User: The target is a YbaB/EbfC family nucleoid-associated protein from Glycomyces.

Target sequence: MSEDSAEEMRGKAKAIERIAVELRAEAISEGGAVRVVAGAADSIWELDLRLNAFELSGVELGELIVETIKDANRKAGAEMAEQAGQIMGREISPESFDGTPERIEREEEQR

Starting nanobody: QVQLVESGGGLVQAGDSLRLSCAASGRTDFTRSSGWFRQALGKEREFVAVINLGSGRTYYTDSVKGRFTISRDNAKNTVYLQMNSLKPEDTAVYYCARSLFNISPDNTGEDMYFYWGQGTQVTVSS

Modelled complex:
Amino acid sequence: MSEDSAEEMRGKAKAIERIAVELRAEAISEGGAVRVVAGAADSIWELDLRLNAFELSGVELGELIVETIKDANRKAGAEMAEQAGQIMGREISPESFDGTPERIEREEEQR
Amino acid sequence: QVQLVESGGGLVQAGDSLRLSCAASGRTDFTRSSGWFRQALGKEREFVAVINLGSGRTYYTDSVKGRFTISRDNAKNTVYLQMNSLKPEDTAVYYCARSLFNISPDNTGEDMYFYWGQGTQVTVSS
Repeated sequence: MSEDSAEEMRGKAKAIERIAVELRAEAISEGGAVRVVAGAADSIWELDLRLNAFELSGVELGELIVETIKDANRKAGAEMAEQAGQIMGREISPESFDGTPERIEREEEQR
Repeated sequence: QVQLVESGGGLVQAGDSLRLSCAASGRTDFTRSSGWFRQALGKEREFVAVINLGSGRTYYTDSVKGRFTISRDNAKNTVYLQMNSLKPEDTAVYYCARSLFNISPDNTGEDMYFYWGQGTQVTVSS
């Protein structure tokens, strides 16, 4: 591998790793009751319940929270794939980031 | 950064088997797949096999299907290439590589791989 090629790929790796650490995406439920901020690898950074969330039953609110989390994770995955695609100069699918090596080893040991 | 060290190359006869190893060290927690490429003298480097380290799913180039098996030992951070029924045309320098992405059959190109080993020579005599 040429030295120029290797240096280019190292730069791309650093950029993608930075996105994986820093990227955040926001989802807000219809009506504004639930707001979620997600990051990479299904991480959840913020969960806010607004004034009108308390007009819902516990079951309704729980379902809305789960739905909003799923929306935030989907947005984070799509945005990471878009930014990785720009860095790589080719289409990168959200599935390219499915799972984490750390999560897989830990879950096997704990379950 | 990630360091990759191949081992297990050598000179063998046609029909023999050989097992290559690729030990990874460094910041491997961001890497999602590990692959093998090979470069024969005077030719371009070509994809051989890949394993997605999380799922364990594998893909192979057609010329090695049924003869080569890629596997992983995540606890040792090591990936293996078992090469059976070796042929003279398998003679090449074999490189292991790692990607930050899960790999599928439509993205096996070298440009998807971020870290590379130095290579190990495999020579198969008639």

Advisor: All structures and binding changes discussed here are computed predictions, not laboratory measurements.

User: Numbering sequentially along each chain, what does Thr31Ile in the binder's CDR1 do?

Advisor: It ranks better and becomes the incumbent. Threonine only grazes target Pro101, whereas isoleucine forms a backbone-to-backbone hydrogen bond with target Glu102. Binder Thr28 also gains contact with target Ile104, and binder Asp29 a salt bridge to target Arg103, so the swap may help by repositioning the loop.

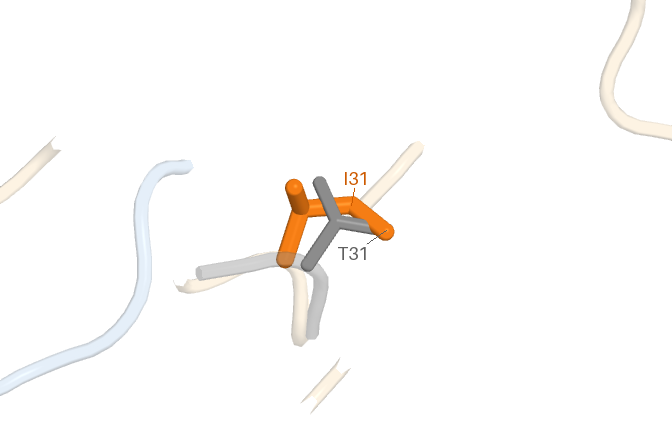
Thr31Ile, with the old side chain gray and the new orange; target residues, otherwise blue, are too distant to appear. In every panel, a dashed line is a polar contact in that particular model; the description keeps to bonds found in a majority of the models.

User: What about Asp29Glu, Arg32Val, Phe101Val and Asn107Asp together?

Advisor: The modelled interaction gets weaker, and the pose changes. In CDR3, Phe101 nestles among target Ile16, Ala84, Met88, Ile92, Ser96 and Phe97; valine reaches only Ile92. The swaps at 29 and 32 lose the salt bridge to target Arg103 and hydrogen bonds to the target backbone, though Asp107 pairs with target Arg90. Underfilling the hydrophobic pocket is one plausible cause.

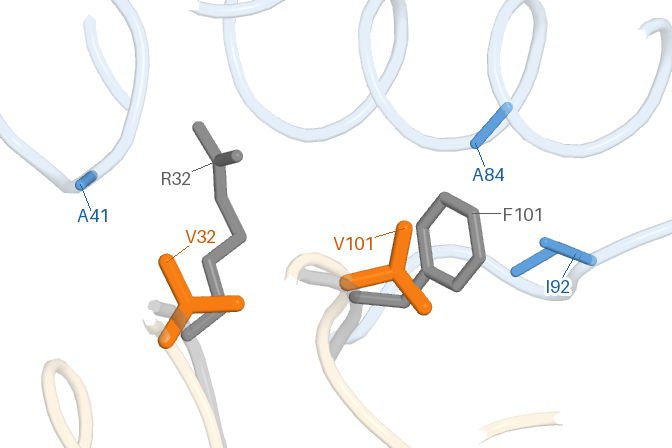
Phe101Val and Arg32Val near target Ala41, Ala84 and Ile92, with the old binder overlaid on the new pose.

User: And Phe114Pro, in CDR3?

Advisor: Predicted affinity is lower. Proline keeps phenylalanine's contacts with target Met9 and Ala13 but loses Lys12, Ile16 and Met88. Its constrained backbone may also distort the loop.

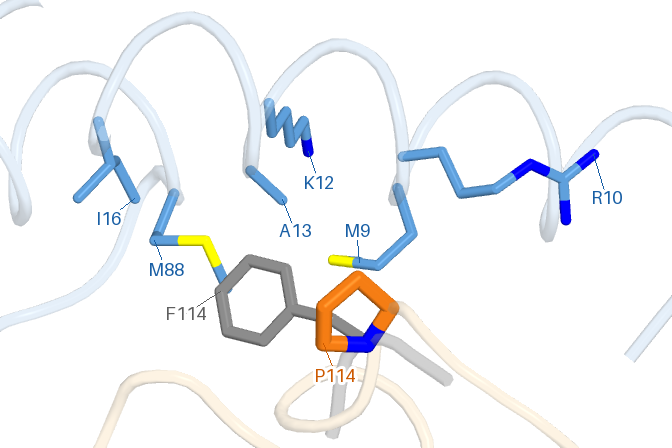
Phe114Pro beside target Met9, Lys12, Ala13, Ile16 and Met88.

User: How does Tyr113Met fare next door?

Advisor: It is predicted to be harmless, and the incumbent stays. Either side chain merely brushes target Met9, so little seems at stake.

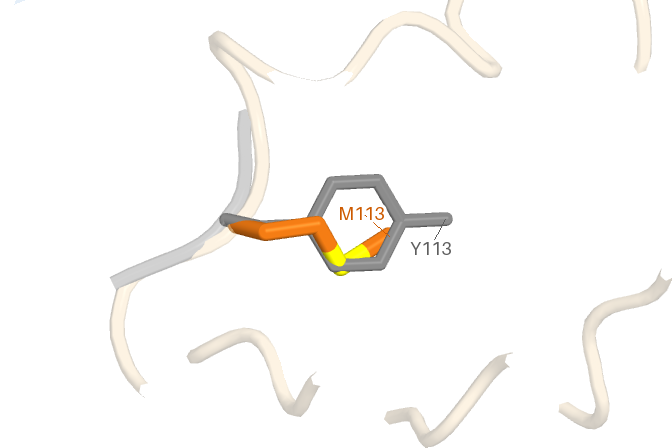
Tyr113Met, with no target residue near enough to draw.

User: Suppose CDR1 takes Arg27Gly, Phe30Tyr, Ile31Thr and Arg32Val.

Advisor: That is predicted to destabilize the complex. Positions 27, 31 and 32 let go of the target, giving up hydrogen bonds to its Phe97, Asp98, Gly99 and Glu102, while Tyr30 loses target Ala20. CDR1's hold on the target loop appears to loosen, though no single swap can be blamed.

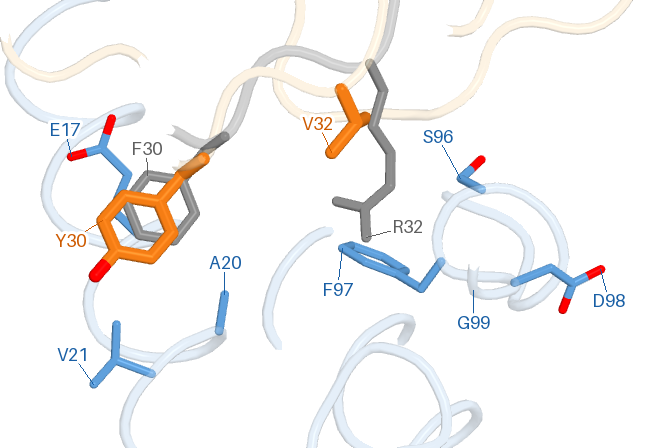
Arg32Val and Phe30Tyr with target Glu17, Ala20, Val21 and Ser96 through Gly99.

User: What does Phe114His do?

Advisor: It ranks about the same and is not kept. Histidine rests against target Met9, Ala13 and Met88. Like proline, it loses Lys12 and Ile16, which suggests that those contacts are dispensable and proline's problem lies elsewhere, perhaps in its backbone.

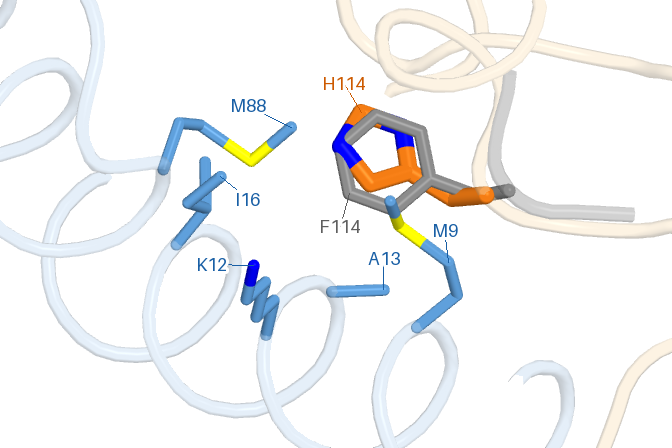
Phe114His among target Met9, Lys12, Ala13, Ile16 and Met88.

User: And Asp29Gln, Phe30Tyr, Ile31Tyr and Phe101Arg?

Advisor: This design ranks far worse. It cannot be placed reliably on the target, so its contacts are unknown. Putting charged arginine into Phe101's hydrophobic pocket is a likely cost, but the CDR1 swaps may contribute.

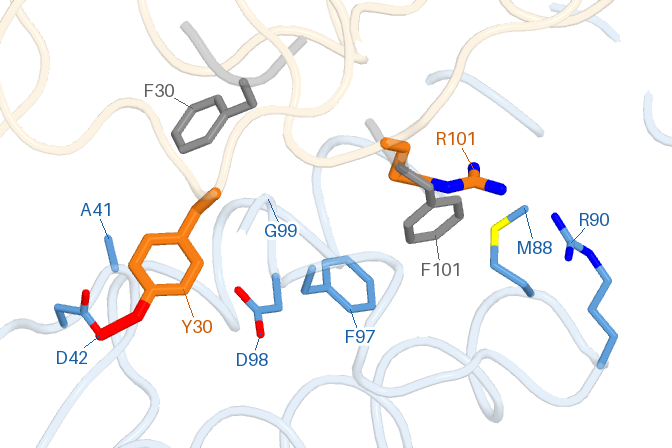
Phe101Arg and Phe30Tyr with target Ala41, Met88, Arg90 and Phe97.

User: What if Asp29Arg reverses that residue's charge?

Advisor: Predicted affinity is essentially unchanged, so the incumbent stands. The salt bridge to target Arg103 goes, as does binder Ile31's hydrogen bond, and the new arginine only skims target Pro101. A new salt bridge from binder Arg27 to target Glu17 may compensate.

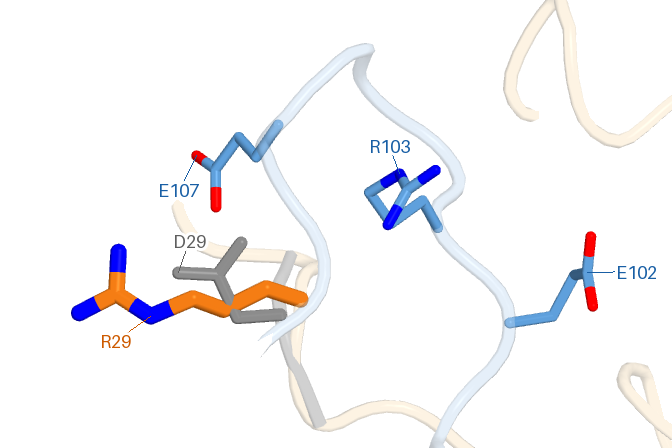
Asp29Arg near target Glu102, Arg103 and Glu107.

User: How about Thr28Lys, Phe30Leu, Leu53Pro and Leu100Ile, spanning all three CDRs?

Advisor: Together they are predicted to be harmful. Lys28 hardly reaches target Ile104, Leu30 loses target Ala20 and Val21, and Ile100 loses target Ala13. Position 53 shifts from target Glu102 to Gly99. Thinner hydrophobic packing overall could explain the drop.

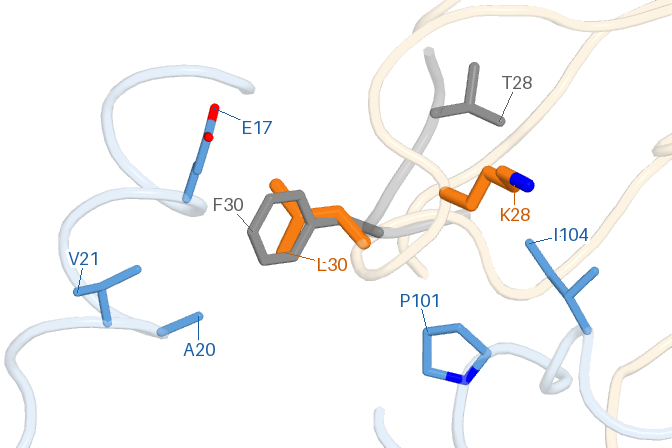
Phe30Leu and Thr28Lys with target Glu17, Ala20, Val21 and Ile104.

User: What happens with Tyr115Leu, at the end of CDR3?

Advisor: The modelled interaction gets much weaker. Tyrosine hydrogen-bonds to target Glu17, while leucine finds no lasting partner. Binder Phe101 also slips off target Ile16 and Ala84, suggesting that the tyrosine helps seat CDR3 against the helix.

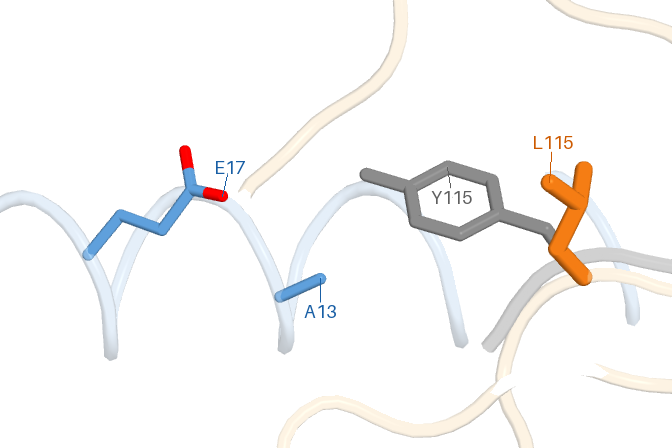
Tyr115Leu beside target Ala13 and Glu17.

User: And Phe30Trp, Ile31Tyr, Asp111Glu and Tyr113Phe?

Advisor: The design ranks worse. Trp30 trades target Ala20 and Val21 for Pro101. Tyr31 adds packing against target Glu102 and Arg103, but binder Asp29 loses its salt bridge. Glu111 preserves the pairing with target Arg90 and Phe113 stays peripheral, so CDR1 is the likelier source.

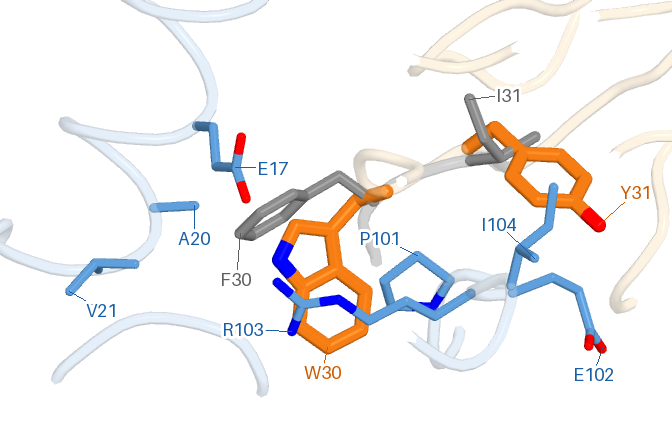
Phe30Trp and Ile31Tyr with target Glu17, Ala20, Val21 and Pro101 through Ile104.

User: What about Asp29Arg, Arg32Tyr, Leu53Ala and Phe114His?

Advisor: Predicted affinity is higher, and all four swaps enter the incumbent. Tyr32 gives up arginine's hydrogen bonds to the target backbone but still lies against target Phe97 and Pro101, good partners for an aromatic ring. Arg29 leans on target Arg103, Ala53 on target Glu102, and His114 on target Met9 and Ala13. Binder Thr28 gains a hydrogen bond to target Glu17, and binder Arg98 a salt bridge to Glu102. Asp29Arg and Phe114His are each neutral alone, so the gain may come from the other swaps or the combination.

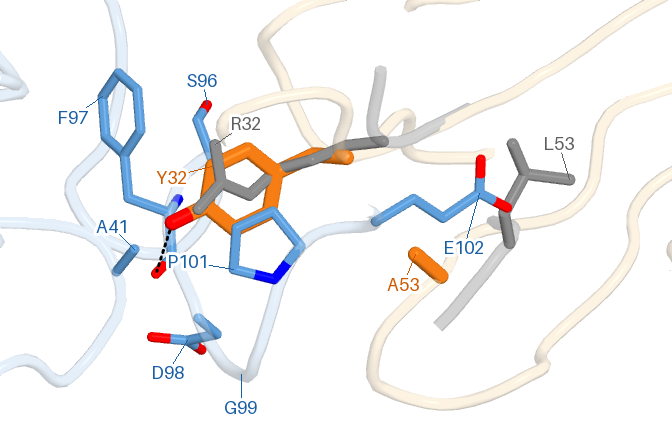
Arg32Tyr and Leu53Ala near target Phe97, Pro101 and Glu102.

User: How do Thr28Tyr, Ile31Tyr, Leu100Tyr and Tyr115Thr fare?

Advisor: They are predicted to destabilize the complex severely. Thr115 loses tyrosine's contacts with target Ala13 and Glu17, and Tyr28 leaves target Glu17 and Ile104 for Arg103 and Arg106. Tyr31 keeps its backbone hydrogen bond, Tyr100 exchanges target Ala13 for Ala20, and binder Phe30 comes away from target Glu17 and Val21. Given the Tyr115Leu result, losing that tyrosine is a likely contributor.

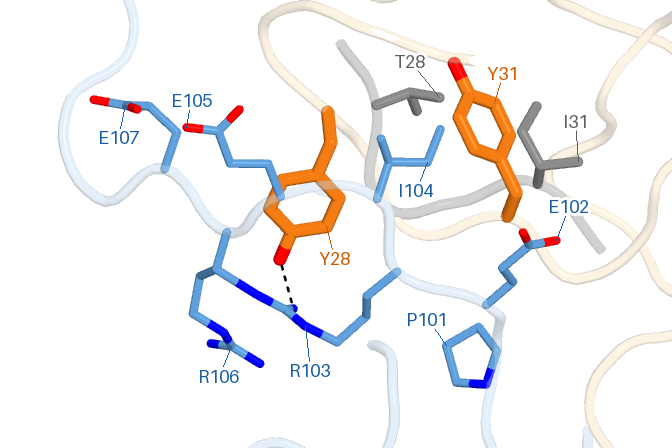
Thr28Tyr and Ile31Tyr along target Pro101 through Glu107.

User: What does Ala53Thr do in CDR2?

Advisor: The modelled interaction holds steady, and alanine stays. Both residues touch target Glu102, and threonine's hydroxyl adds no new bond to the target.

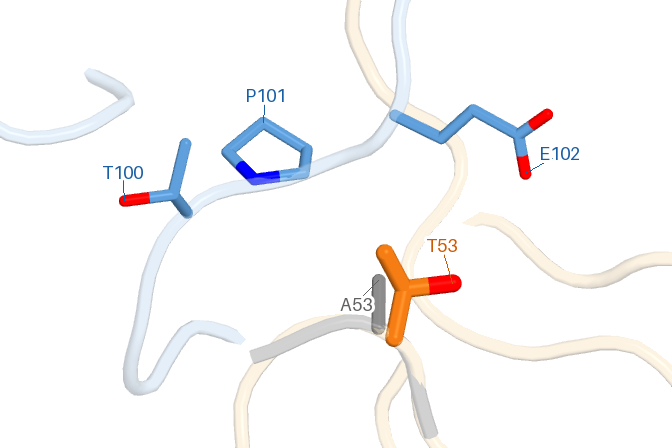
Ala53Thr beside target Thr100, Pro101 and Glu102.

User: And Tyr32Asn, in CDR1?

Advisor: Predicted affinity is lower. Asparagine gives up the ring's packing against target Phe97 and Pro101 and only brushes Ser96. Binder Thr28 also loses target Glu17 and Ile104, so a large side chain at 32 may steady the rest of CDR1.

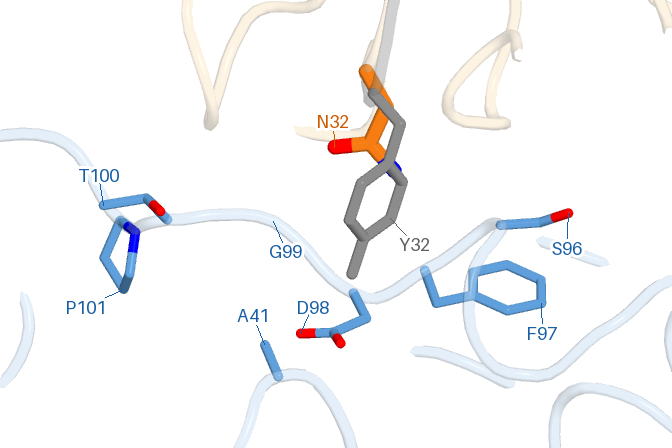
Tyr32Asn with target Ala41 and Ser96 through Pro101.

User: What about Thr28Gln, in the same loop?

Advisor: It is predicted to be helpful and joins the incumbent. Glutamine keeps the backbone hydrogen bond with target Ile104 and rests against target Glu17 instead of hydrogen-bonding to it. Binder Ala24 and Ile31 now pack against Ile104, and the backbone of framework Val2 bonds to target Arg10. These gains may outweigh the contacts that binder Leu100 and Tyr115 lose with Glu17.

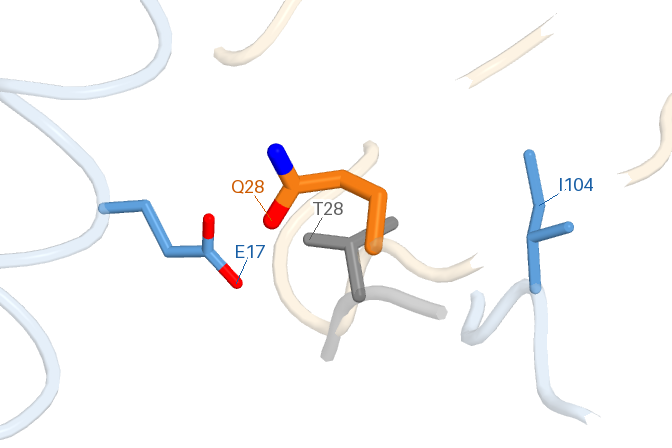
Thr28Gln with target Glu17 and Ile104.

User: Which design is best overall?

Advisor: That last one, which carries Thr28Gln, Asp29Arg, Thr31Ile, Arg32Tyr, Leu53Ala and Phe114His. It ranks far better than the start, and its interface is predicted with confidence.

Final nanobody: QVQLVESGGGLVQAGDSLRLSCAASGRQRFIYSSGWFRQALGKEREFVAVINAGSGRTYYTDSVKGRFTISRDNAKNTVYLQMNSLKPEDTAVYYCARSLFNISPDNTGEDMYHYWGQGTQVTVSS

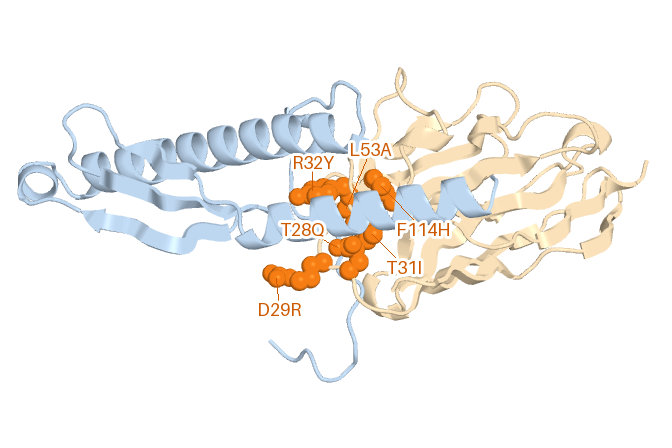
The final complex, with the target pale blue, the binder pale orange and the side chains that differ from the start as orange spheres.

User: What does this target want from a binder?

Advisor: In CDR3, the predictions favor Phe101 filling the hydrophobic pocket around target Ile16, Met88, Ile92 and Phe97, with Leu100 beside it. They also favor Tyr115 near target Ala13, perhaps for its ring, since the best design lacks its hydrogen bond to Glu17. Binder Asn102 bonds to the target loop's backbone, and an acidic side chain at 111 pairs with target Arg90.

In CDR1, they favor Phe30 against target Ala20 and Val21, and a large side chain such as Tyr32 against target Phe97 and Pro101. Gln28 and Ile31 hold the target loop through backbone hydrogen bonds to its Ile104 and Glu102. Binder positions 29, 53 and 113 tolerate some variation, and 114 accepts phenylalanine or histidine.

The predictions disfavor leucine at 115, proline at 114 and asparagine at 32. Every design that replaces Phe30 or Phe101 also ranks worse, although those swaps always come with others.